# Mutating a nanobody against the FAD assembly factor SdhE

The target, SdhE from Rhodobacterales: MIPGENPVTDTETRRKRLKIRAWRRGIKEMDLILGGYADAELAGMDDDQLALFEAVLGENDHDLYSWVTGQTSAPDRFAPLMAALGRRAAGLGR

The starting nanobody: QVQLVETGGGLVQAGGSLRLSCAASGNISSILFMGWFRQAPGKQRELVAAINLGGYTVYADSVKGRFTISRDNTKGSVYLQMNSLKPEDTAVYYCAALSLSSEGFEWNYWGRGTQVTVSS

This is the structural model for those sequences.
């Protein structure tokens, strides 16, 4: 058996796919917010963080924008990531 | 498209308090954060505090525990409560707003600034 023969390669392929999805949004605001975050953070995400990021990428762009700006409350599971997206977009650090 | 007007600056003794206010008008729906920057003579302008529409806040380390940023969304106003003031807090304080530009979100809107002077 060749257990985990290419676990790094599989994760790197997943990260590349998620980066493309992050940059291909329906509104420019979300391109910049999600794509910029992906460029900066994807390499450091573990499997749970990647799964959460992927779930966020599946959401409607107008909903995402309203959550990141704080216009509406994000679902609890997304709230920490929405705050991180906003901080990074603003250049305010972690 | 967005106008920012600061009030509340002045002269105060060390250990004292001041409350700055910033009124925003115009198309504020595109604003990700509003905040306060300060610039002392001969120094670079630095972020003091920022707040988004939902009340999430960020502070410079030098002011944590002493300054509180808050927001009144019904008035479109942002406030900076400055307690335990030190002479090192002496600066012109600017209200600013982060909005979308072609290069990303940037601090595109600035007030004229209000002077805060903390005497020994």
């Amino acid at each position: 058996m060749i257990p985990g023969e290419n676990p790094v390669t599989d994760t790197e392929t997943r990260r590349k796919r998620l980066k493309i999805r992050a940059w291909r949004r329906g509104i420019k605001e979300m391109d910049l917010i999600l794509g910029g975050y992906a460029d900066a953070e994807l390499a450091g995400m573990d499997d749970d963080q990647l799964a959460l990021f992927e779930a966020v990428l599946g959401e409607n762009d107008h909903d995402l924008y309203s959550w990141v700006t704080g216009q509406t409350s994000a679902p609890d599971r997304f709230a920490p990531l929405m705050a991180a997206l906003g901080r990074r977009a603003a250049g305010l650090g972690r | 498209q967005v106008q920012l007007v600061e009030t509340g600056g002045g002269l105060v003794q060390a250990g004292g308090s001041l409350r700055l206010s910033c009124a925003a008008s115009g198309n504020i729906s595109s604003i990700l954060f509003m905040g306060w920057f300060r610039q002392a003579p001969g120094k670079q302008r630095e972020l003091v505090a920022a707040i988004n529409l939902g009340g999430y806040t960020v502070y410079a380390d030098s002011v944590k525990g002493r300054f509180t940023i808050s927001r009144d969304n019904t008035k479109g106003s942002v406030y900076l409560q400055m307690n335990s003031l030190k002479p090192e807090d002496t600066a012109v304080y600017y209200c600013a707003a982060l909005s979308l530009s072609s290069e990303g979100f940037e601090w595109n809107y600035w007030g004229r600034g209000t002077q805060v002077t903390v005497s020994s």

The starting site lay mostly on the target's helices. The nanobody's CDR1 placed Leu32 on target Val68 and Thr69, and Phe33 on target Gly86, Ala90 and Leu92. CDR2 made backbone hydrogen bonds to target Thr69 and Gly70 and also met target Arg87, while CDR3 reached target Glu29, Ile33, Ala89 and Ala90.

All structures and mutational effects here were inferred from computer predictions, not measured. Each mutant was built on the best design so far, the incumbent, and compared with it. Every mutation is in the nanobody, and numbering is sequential along each chain.

## Glycine 54 to alanine, tryptophan 107 to tyrosine

Benchmarked against the incumbent, this mutant ranked lower for predicted binding. Gly54 in CDR2 had shared a backbone hydrogen bond with target Gly70, and Trp107 in CDR3 had grazed target Ala90 and Leu92. The mutant could not be placed reliably, and the pairing left each mutation's role open.

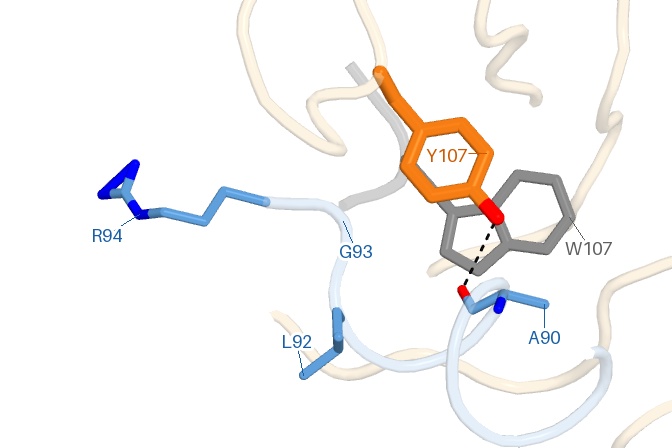
Tryptophan 107 to tyrosine near target Ala90, Leu92, Gly93 and Arg94, with the old side chain gray, the new one orange and the target's residues blue. Throughout, dashed lines are the polar contacts of just the one model drawn; the text follows the consensus of the predictions, so the two can differ.

## Glycine 54 to alanine

With alanine 54 alone, interaction with the target was predicted to be disfavoured, and the binding geometry was uncertain. Glycine permits close approaches and unusual backbone angles, so even a methyl group may have disturbed the contact with target Gly70. This mutation could account for the previous result.

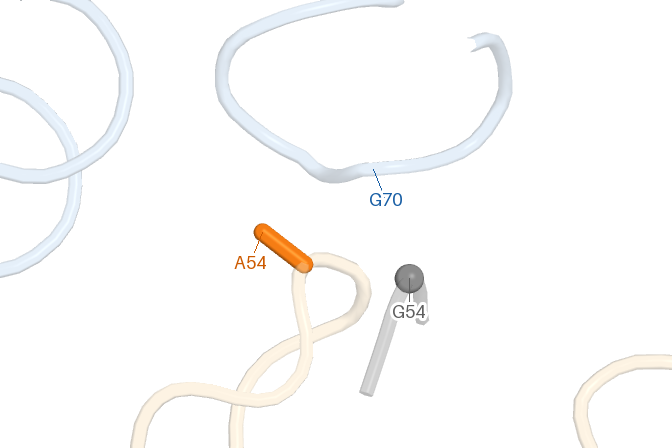
Glycine 54 to alanine beside target Gly70.

## Phenylalanine 33 to methionine, leucine 98 to isoleucine

This pair appeared highly detrimental to predicted binding. Phe33 had covered target Gly86, Ala90 and Leu92, and Leu98 in CDR3 had also rested on that alanine. No dependable pose emerged. A flexible methionine may cover such small residues less well than a flat ring.

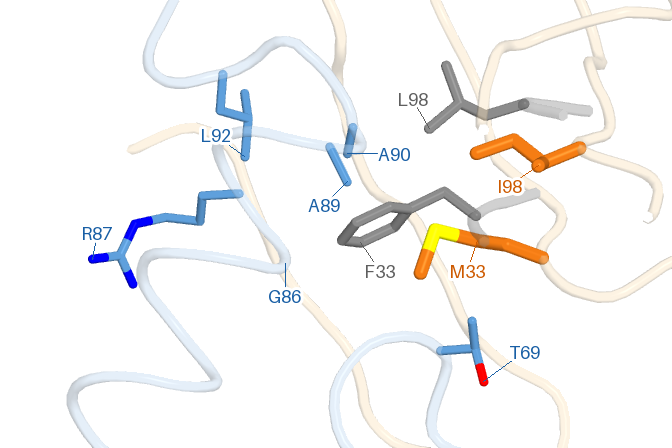
Phenylalanine 33 to methionine and leucine 98 to isoleucine, with target Gly86, Ala90 and Leu92.

## Leucine 100 to arginine

The modelled interface with arginine 100 was likely worse than the incumbent's. Leu100 in CDR3 had lain against target Glu29. Arginine could in principle pair with that acid, but the mutant had no trustworthy pose. A nearby opposite charge does not guarantee a salt bridge.

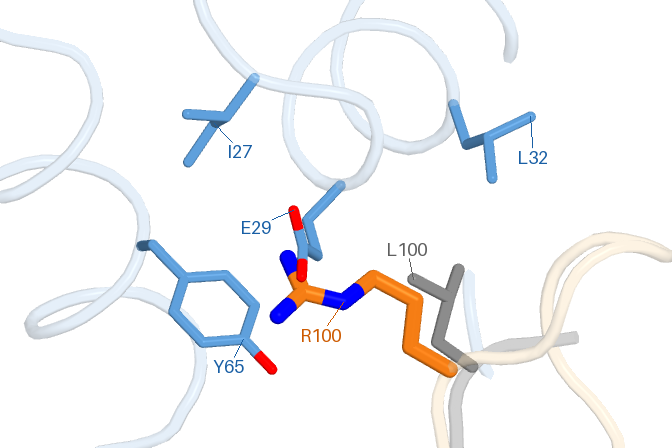
Leucine 100 to arginine near target Glu29, Leu32 and Tyr65, with the mutant laid onto the earlier design's pose.

## Glycine 54 to threonine

As far as predicted binding went, threonine 54 was detrimental. It put a branched side chain where glycine had bonded to the backbone of target Gly70. The docking was unresolved, though crowding or backbone strain would fit both this result and alanine's.

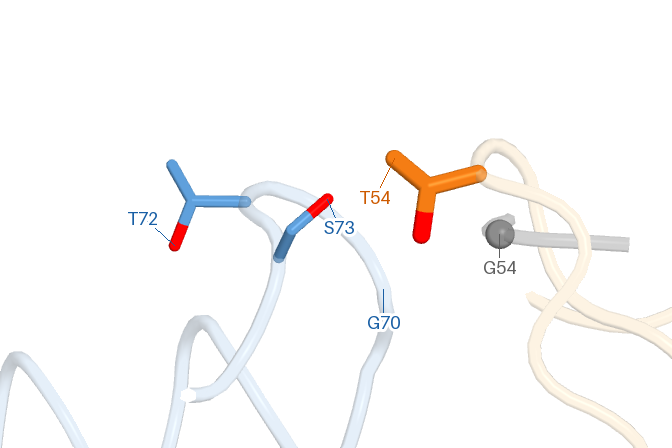
Glycine 54 to threonine near target Gly70, Thr72 and Ser73.

## Glycine 54 to proline

With proline at position 54, binding was expected to be poorer. Proline restricts the backbone and lacks an amide hydrogen, which may ill suit a residue bonding to target Gly70. The prediction settled on no clear arrangement.

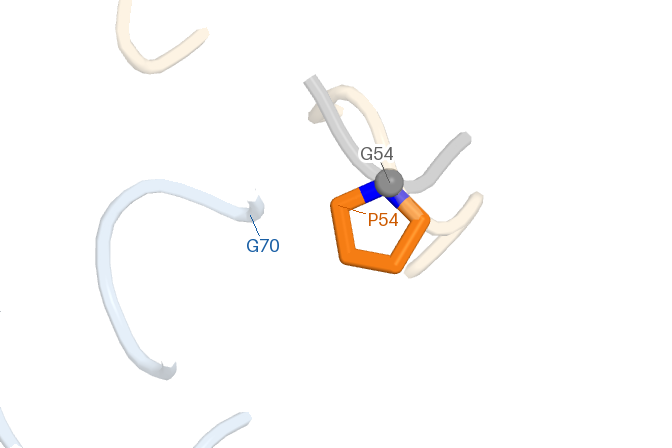
Glycine 54 to proline beside target Gly70.

## Glycine 54 to arginine, tyrosine 56 to asparagine

This double mutant ranked below the incumbent for predicted binding. Tyr56 in CDR2 had lain on target Ala83 and Arg87, hydrogen bonding to the arginine. The new contacts could not be read with confidence. Since other replacements of Gly54 had sufficed for a loss, asparagine's effect remained unknown.

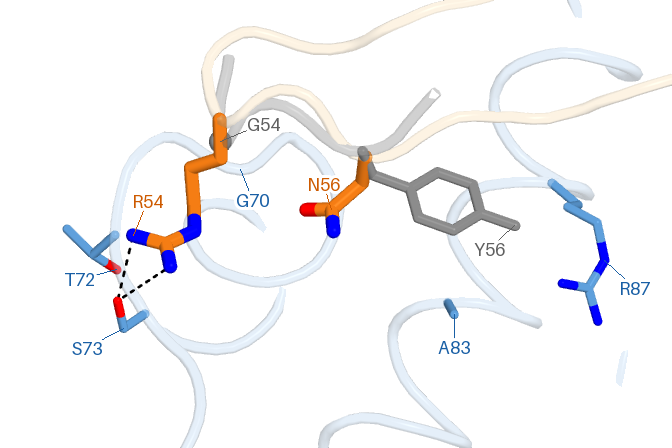
Glycine 54 to arginine and tyrosine 56 to asparagine, with target Gly70, Ala83 and Arg87.

## Serine 102 to glutamate

Under glutamate 102, the predicted interaction was essentially unaffected. Ser102 in CDR3 had only brushed target Lys28, and the glutamate found no lasting partner despite its complementary charge. It probably faced solvent, and the incumbent was kept.

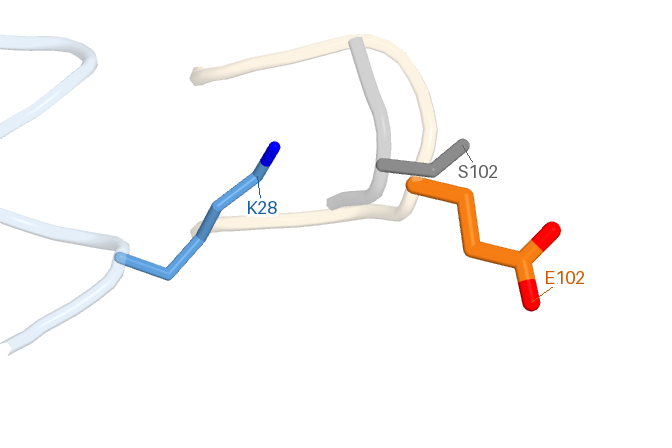
Serine 102 to glutamate near target Lys28.

## Serine 30 to aspartate, phenylalanine 33 to tyrosine

These CDR1 mutations appeared detrimental to predicted binding and left the pose in doubt. Ser30 had hardly touched target Tyr65, whereas Phe33 had sat on target Gly86, Ala90 and Leu92. A hydroxyl could be costly on that nonpolar patch, but the aspartate might also have contributed.

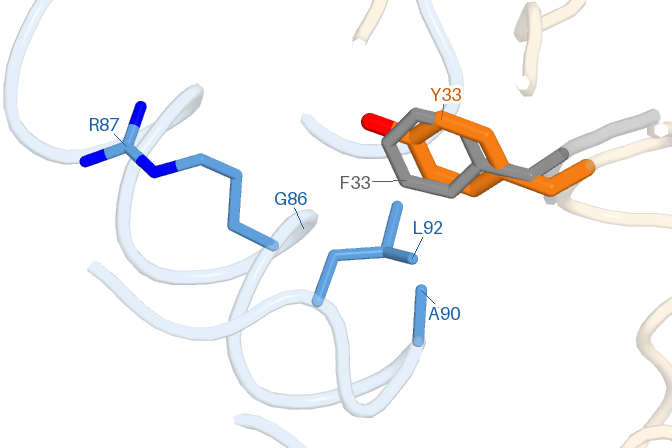
Phenylalanine 33 to tyrosine among target Gly86, Arg87, Ala90 and Leu92.

## Leucine 98 to isoleucine

The modelled interface with isoleucine 98 was likely on a par with the incumbent's, which stayed. Leucine had rested on target Ala90, while isoleucine only skimmed target Ala89. The pose shifted, and nanobody Phe33 traded target Ala90 and Leu92 for Thr69 and Ala89. This tolerance suggested that the earlier large loss came from methionine 33, alone or in combination.

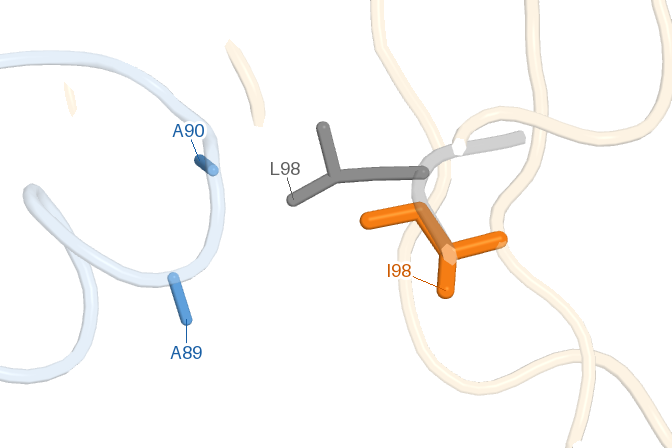
Leucine 98 to isoleucine near target Ala89 and Ala90.

## Valine 58 to phenylalanine

For predicted binding, phenylalanine 58 was neutral and was not kept. Val58 in CDR2 had contacted target Arg87 and Leu92, and the ring retained only the leucine. Extra hydrophobic bulk brought no evident reward.

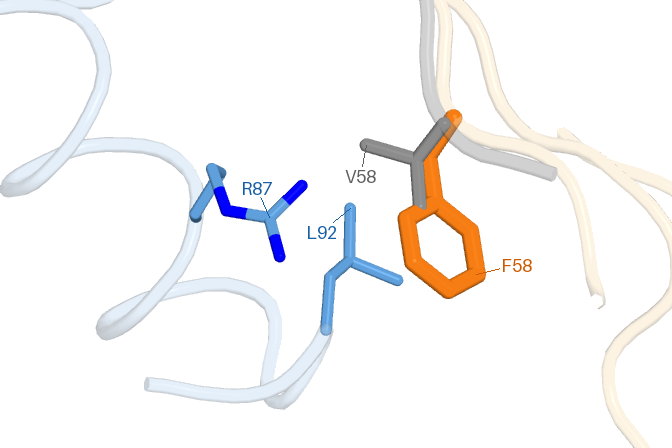
Valine 58 to phenylalanine with target Arg87 and Leu92.

## Serine 29 to arginine, leucine 100 to threonine

With these two mutations, binding was expected to be poorer, and no reliable complex emerged. Ser29 in CDR1 had made no stable contact, while Leu100 had leaned on target Glu29. Both replacements of Leu100 were more polar, hinting that its nonpolar packing mattered, although arginine 29 could not be excluded here.

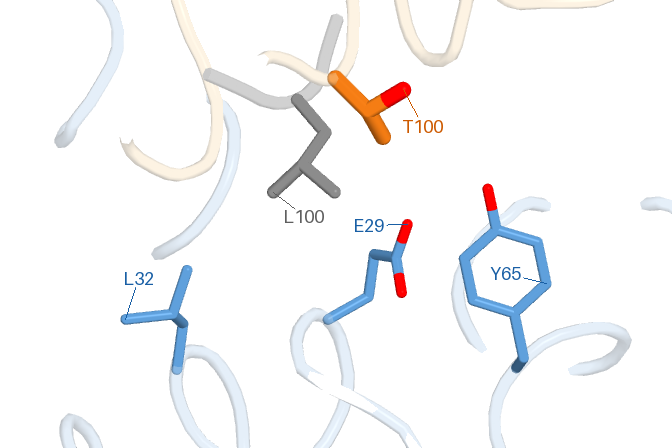
Leucine 100 to threonine near target Glu29, Leu32 and Tyr65.

## Tyrosine 56 to valine, tryptophan 107 to tyrosine

Set against the incumbent, this mutant ranked far higher for predicted binding, and it became the new incumbent. Val56 gave up tyrosine's hydrogen bond to target Arg87 but packed against target Ala83, Gly86 and Arg87. Where Trp107 had grazed the surface, Tyr107 hydrogen bonded to the backbone of target Ala90 and lay on target Gly93.

The pose also moved. Nanobody Leu32 exchanged target Val68 for Tyr65 and Gln71, Phe33 left target Leu92 and gained Thr69, and Gly54 lost its bond to target Gly70. Smaller side chains may have let the nanobody seat better, but neither mutation was tested alone.

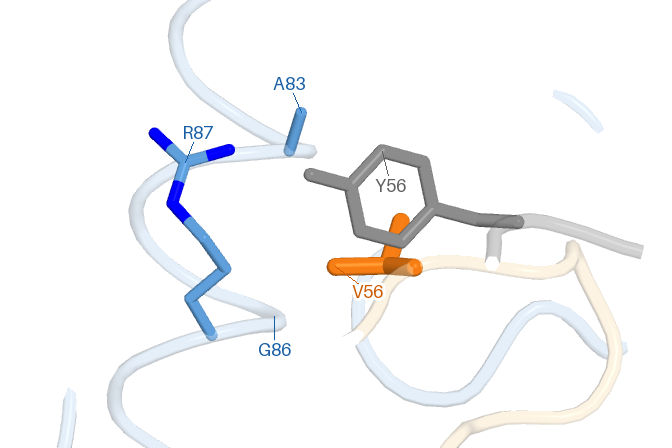
Tyrosine 56 to valine with target Ala83, Gly86 and Arg87.

## Leucine 53 to alanine, glycine 54 to valine

Under this CDR2 pair, interaction was predicted to be strongly disfavoured. Leu53 had bonded to target Thr69 backbone to backbone and covered target Gly70 and Gln71, with Gly54 in light contact alongside. The mutant's placement was uncertain. Lost leucine packing, a branched residue replacing glycine, or both could have been responsible.

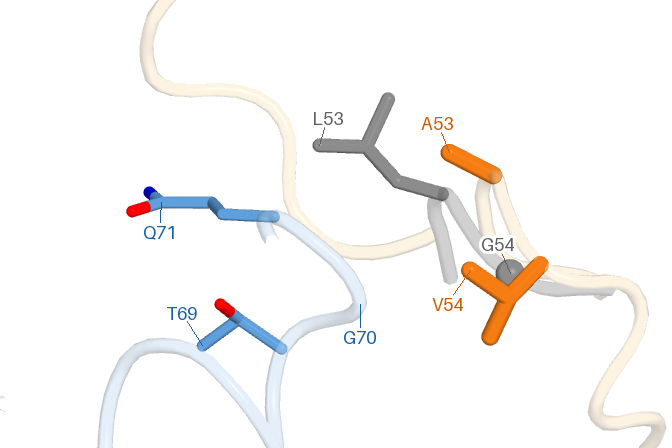
Leucine 53 to alanine and glycine 54 to valine, with target Thr69, Gly70 and Gln71.

## Glycine 54 to phenylalanine, phenylalanine 105 to tryptophan

These enlargements appeared very damaging to predicted binding, and no credible pose was found. Phe105 in CDR3 had nestled among target Glu29, Ile33, Tyr65, Ala89 and Leu92. Tryptophan may have overfilled this largely hydrophobic pocket, but the loss of Gly54 beside target Thr69 and Gly70 was an equally plausible cause.

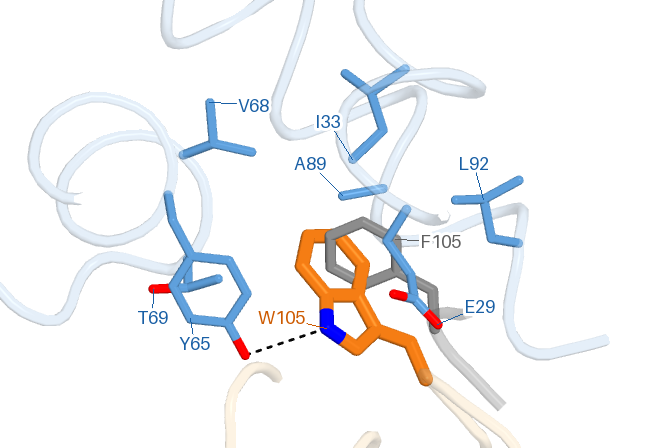
Phenylalanine 105 to tryptophan among target Glu29, Ile33, Tyr65, Ala89 and Leu92.

## Valine 58 to alanine

The modelled interface with alanine 58 was likely better than the incumbent's, and this mutant took its place. Valine and alanine both touched target Ala90, so the local contact did not explain the gain.

Elsewhere, nanobody Gly104 and Phe105 gained backbone hydrogen bonds to target Arg94, and Phe105 reached target Leu32. Val56 lost target Ala83, Trp110 lost target Arg94, and Tyr107 lost its bond to target Ala90. Trimming position 58 perhaps let CDR3 settle against the target's C-terminal tail.

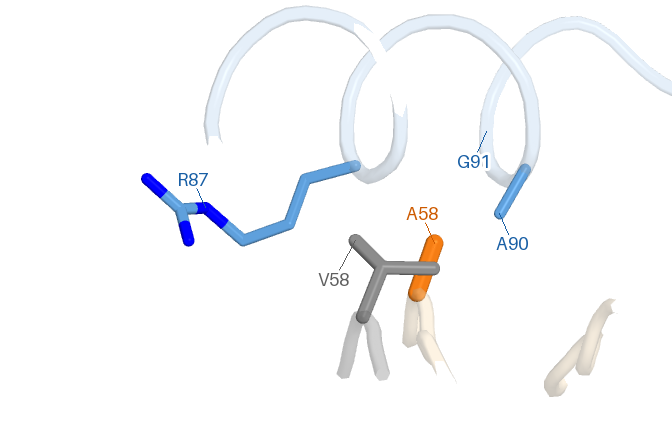
Valine 58 to alanine with target Arg87, Ala90 and Gly91.

## Glycine 54 to alanine, tyrosine 107 to tryptophan

In terms of predicted binding, this combination was severely detrimental. Ala54 pressed on target Gly70, which glycine had only brushed. Trp107 contacted target Ala90 and bonded to its backbone, but lacked tyrosine's packing on target Gly93 and backbone bond to target Arg94.

The pose shifted, and framework residues Phe37 and Leu47 lost target Gly93 and Gly91, respectively. A looser hold on the tail may have mattered, though alanine 54 had already been unfavourable alone in the starting design.

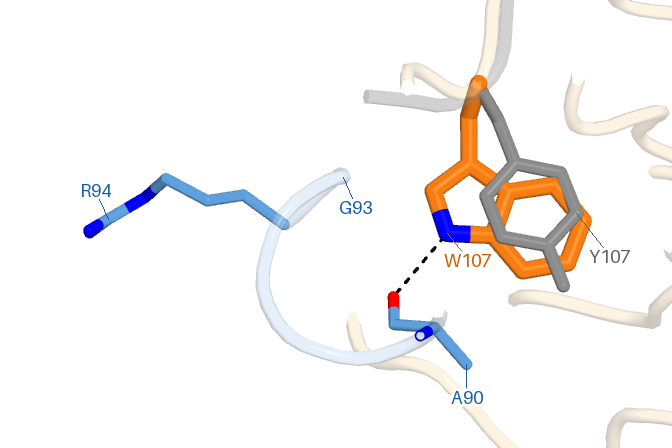
Tyrosine 107 to tryptophan near target Ala90, Gly93 and Arg94, with the old binder laid onto the new pose.

## Serine 102 to lysine, phenylalanine 105 to tyrosine

With this CDR3 pair, binding was expected to be much poorer, and the complex could not be modelled reliably. Ser102 had only skimmed target Glu29, whereas Phe105 had filled the pocket that included target Leu32, Ile33 and Leu92. Burying a hydroxyl there seemed the likelier problem, although the lysine was never tested separately.

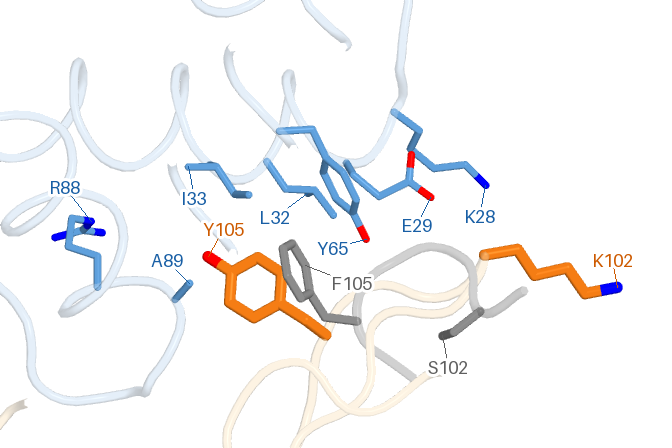
Phenylalanine 105 to tyrosine and serine 102 to lysine, with target Lys28, Glu29, Leu32, Ile33 and Tyr65.

## Leucine 53 to isoleucine, valine 56 to tryptophan

Compared with the incumbent, this mutant ranked far lower for predicted binding. Ile53 still touched target Gly70 and Gln71 but lacked the backbone bond to target Thr69. Trp56 kept valine's contacts with target Gly86 and Arg87 and added Ala83.

Nanobody Leu47 and Tyr107 gained contacts with target Leu92 and Ala90, respectively, but Asn52 lost its bond to the backbone of target Val68, and Phe37 left target Gly93 and Arg94. Either mutation may have pulled the interface out of register.

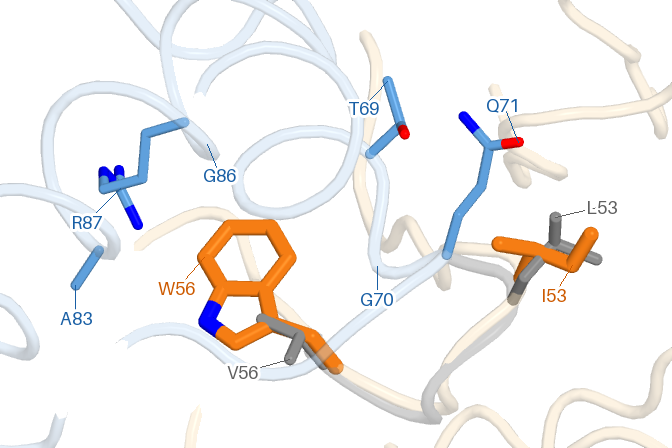
Valine 56 to tryptophan and leucine 53 to isoleucine near target Thr69, Gly70, Gln71, Gly86 and Arg87, with the old binder laid onto the new pose.

## The best design and what SdhE asks of a binder

The best design carried tyrosine 56 to valine, valine 58 to alanine and tryptophan 107 to tyrosine. Its interface was modelled with confidence, and its predicted binding ranked far above that of the starting nanobody.

Its sequence: QVQLVETGGGLVQAGGSLRLSCAASGNISSILFMGWFRQAPGKQRELVAAINLGGVTAYADSVKGRFTISRDNTKGSVYLQMNSLKPEDTAVYYCAALSLSSEGFEYNYWGRGTQVTVSS

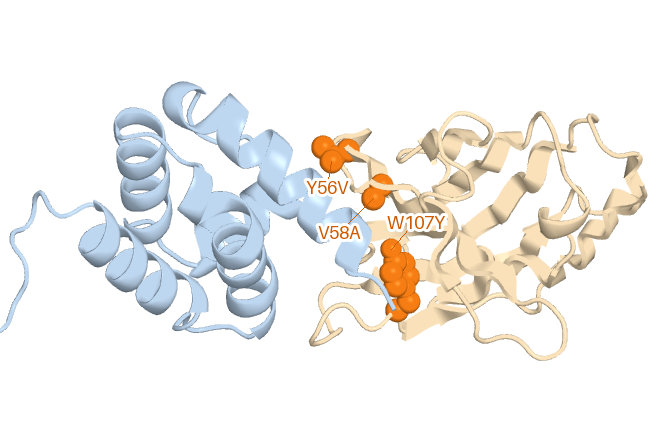
The whole final complex, with the target pale blue, the nanobody pale orange and the side chains that differ from the start as orange spheres.

The predictions favoured nonpolar packing supported by backbone hydrogen bonds. Nanobody Phe105 filled the pocket formed by target Glu29, Leu32, Ile33, Tyr65, Ala89 and Leu92. Phe33 covered target Thr69, Ala89 and Ala90, and nanobody Leu32 lay on target Tyr65, Thr69 and Gln71. In CDR2, Asn52 and Leu53 bonded to the backbone of target Val68 and Thr69, while compact side chains at 56 and 58 suited the helix bearing target Gly86, Arg87 and Ala90.

The favoured pose also held the target's tail. Nanobody Gly104, Phe105 and Tyr107 hydrogen bonded to target Arg94 through their backbones, Glu106 formed a salt bridge with it, and Phe37 and Leu47 added framework packing.

Above all, the predictions argued against replacing Gly54, since every mutant that did so fared worse. They also favoured keeping Leu100, and charges added opposite target Lys28 or Glu29 brought no gain. On the weaker evidence of paired mutations, they favoured retaining Leu53, keeping phenylalanine at 33 and 105, and avoiding bulk at 56.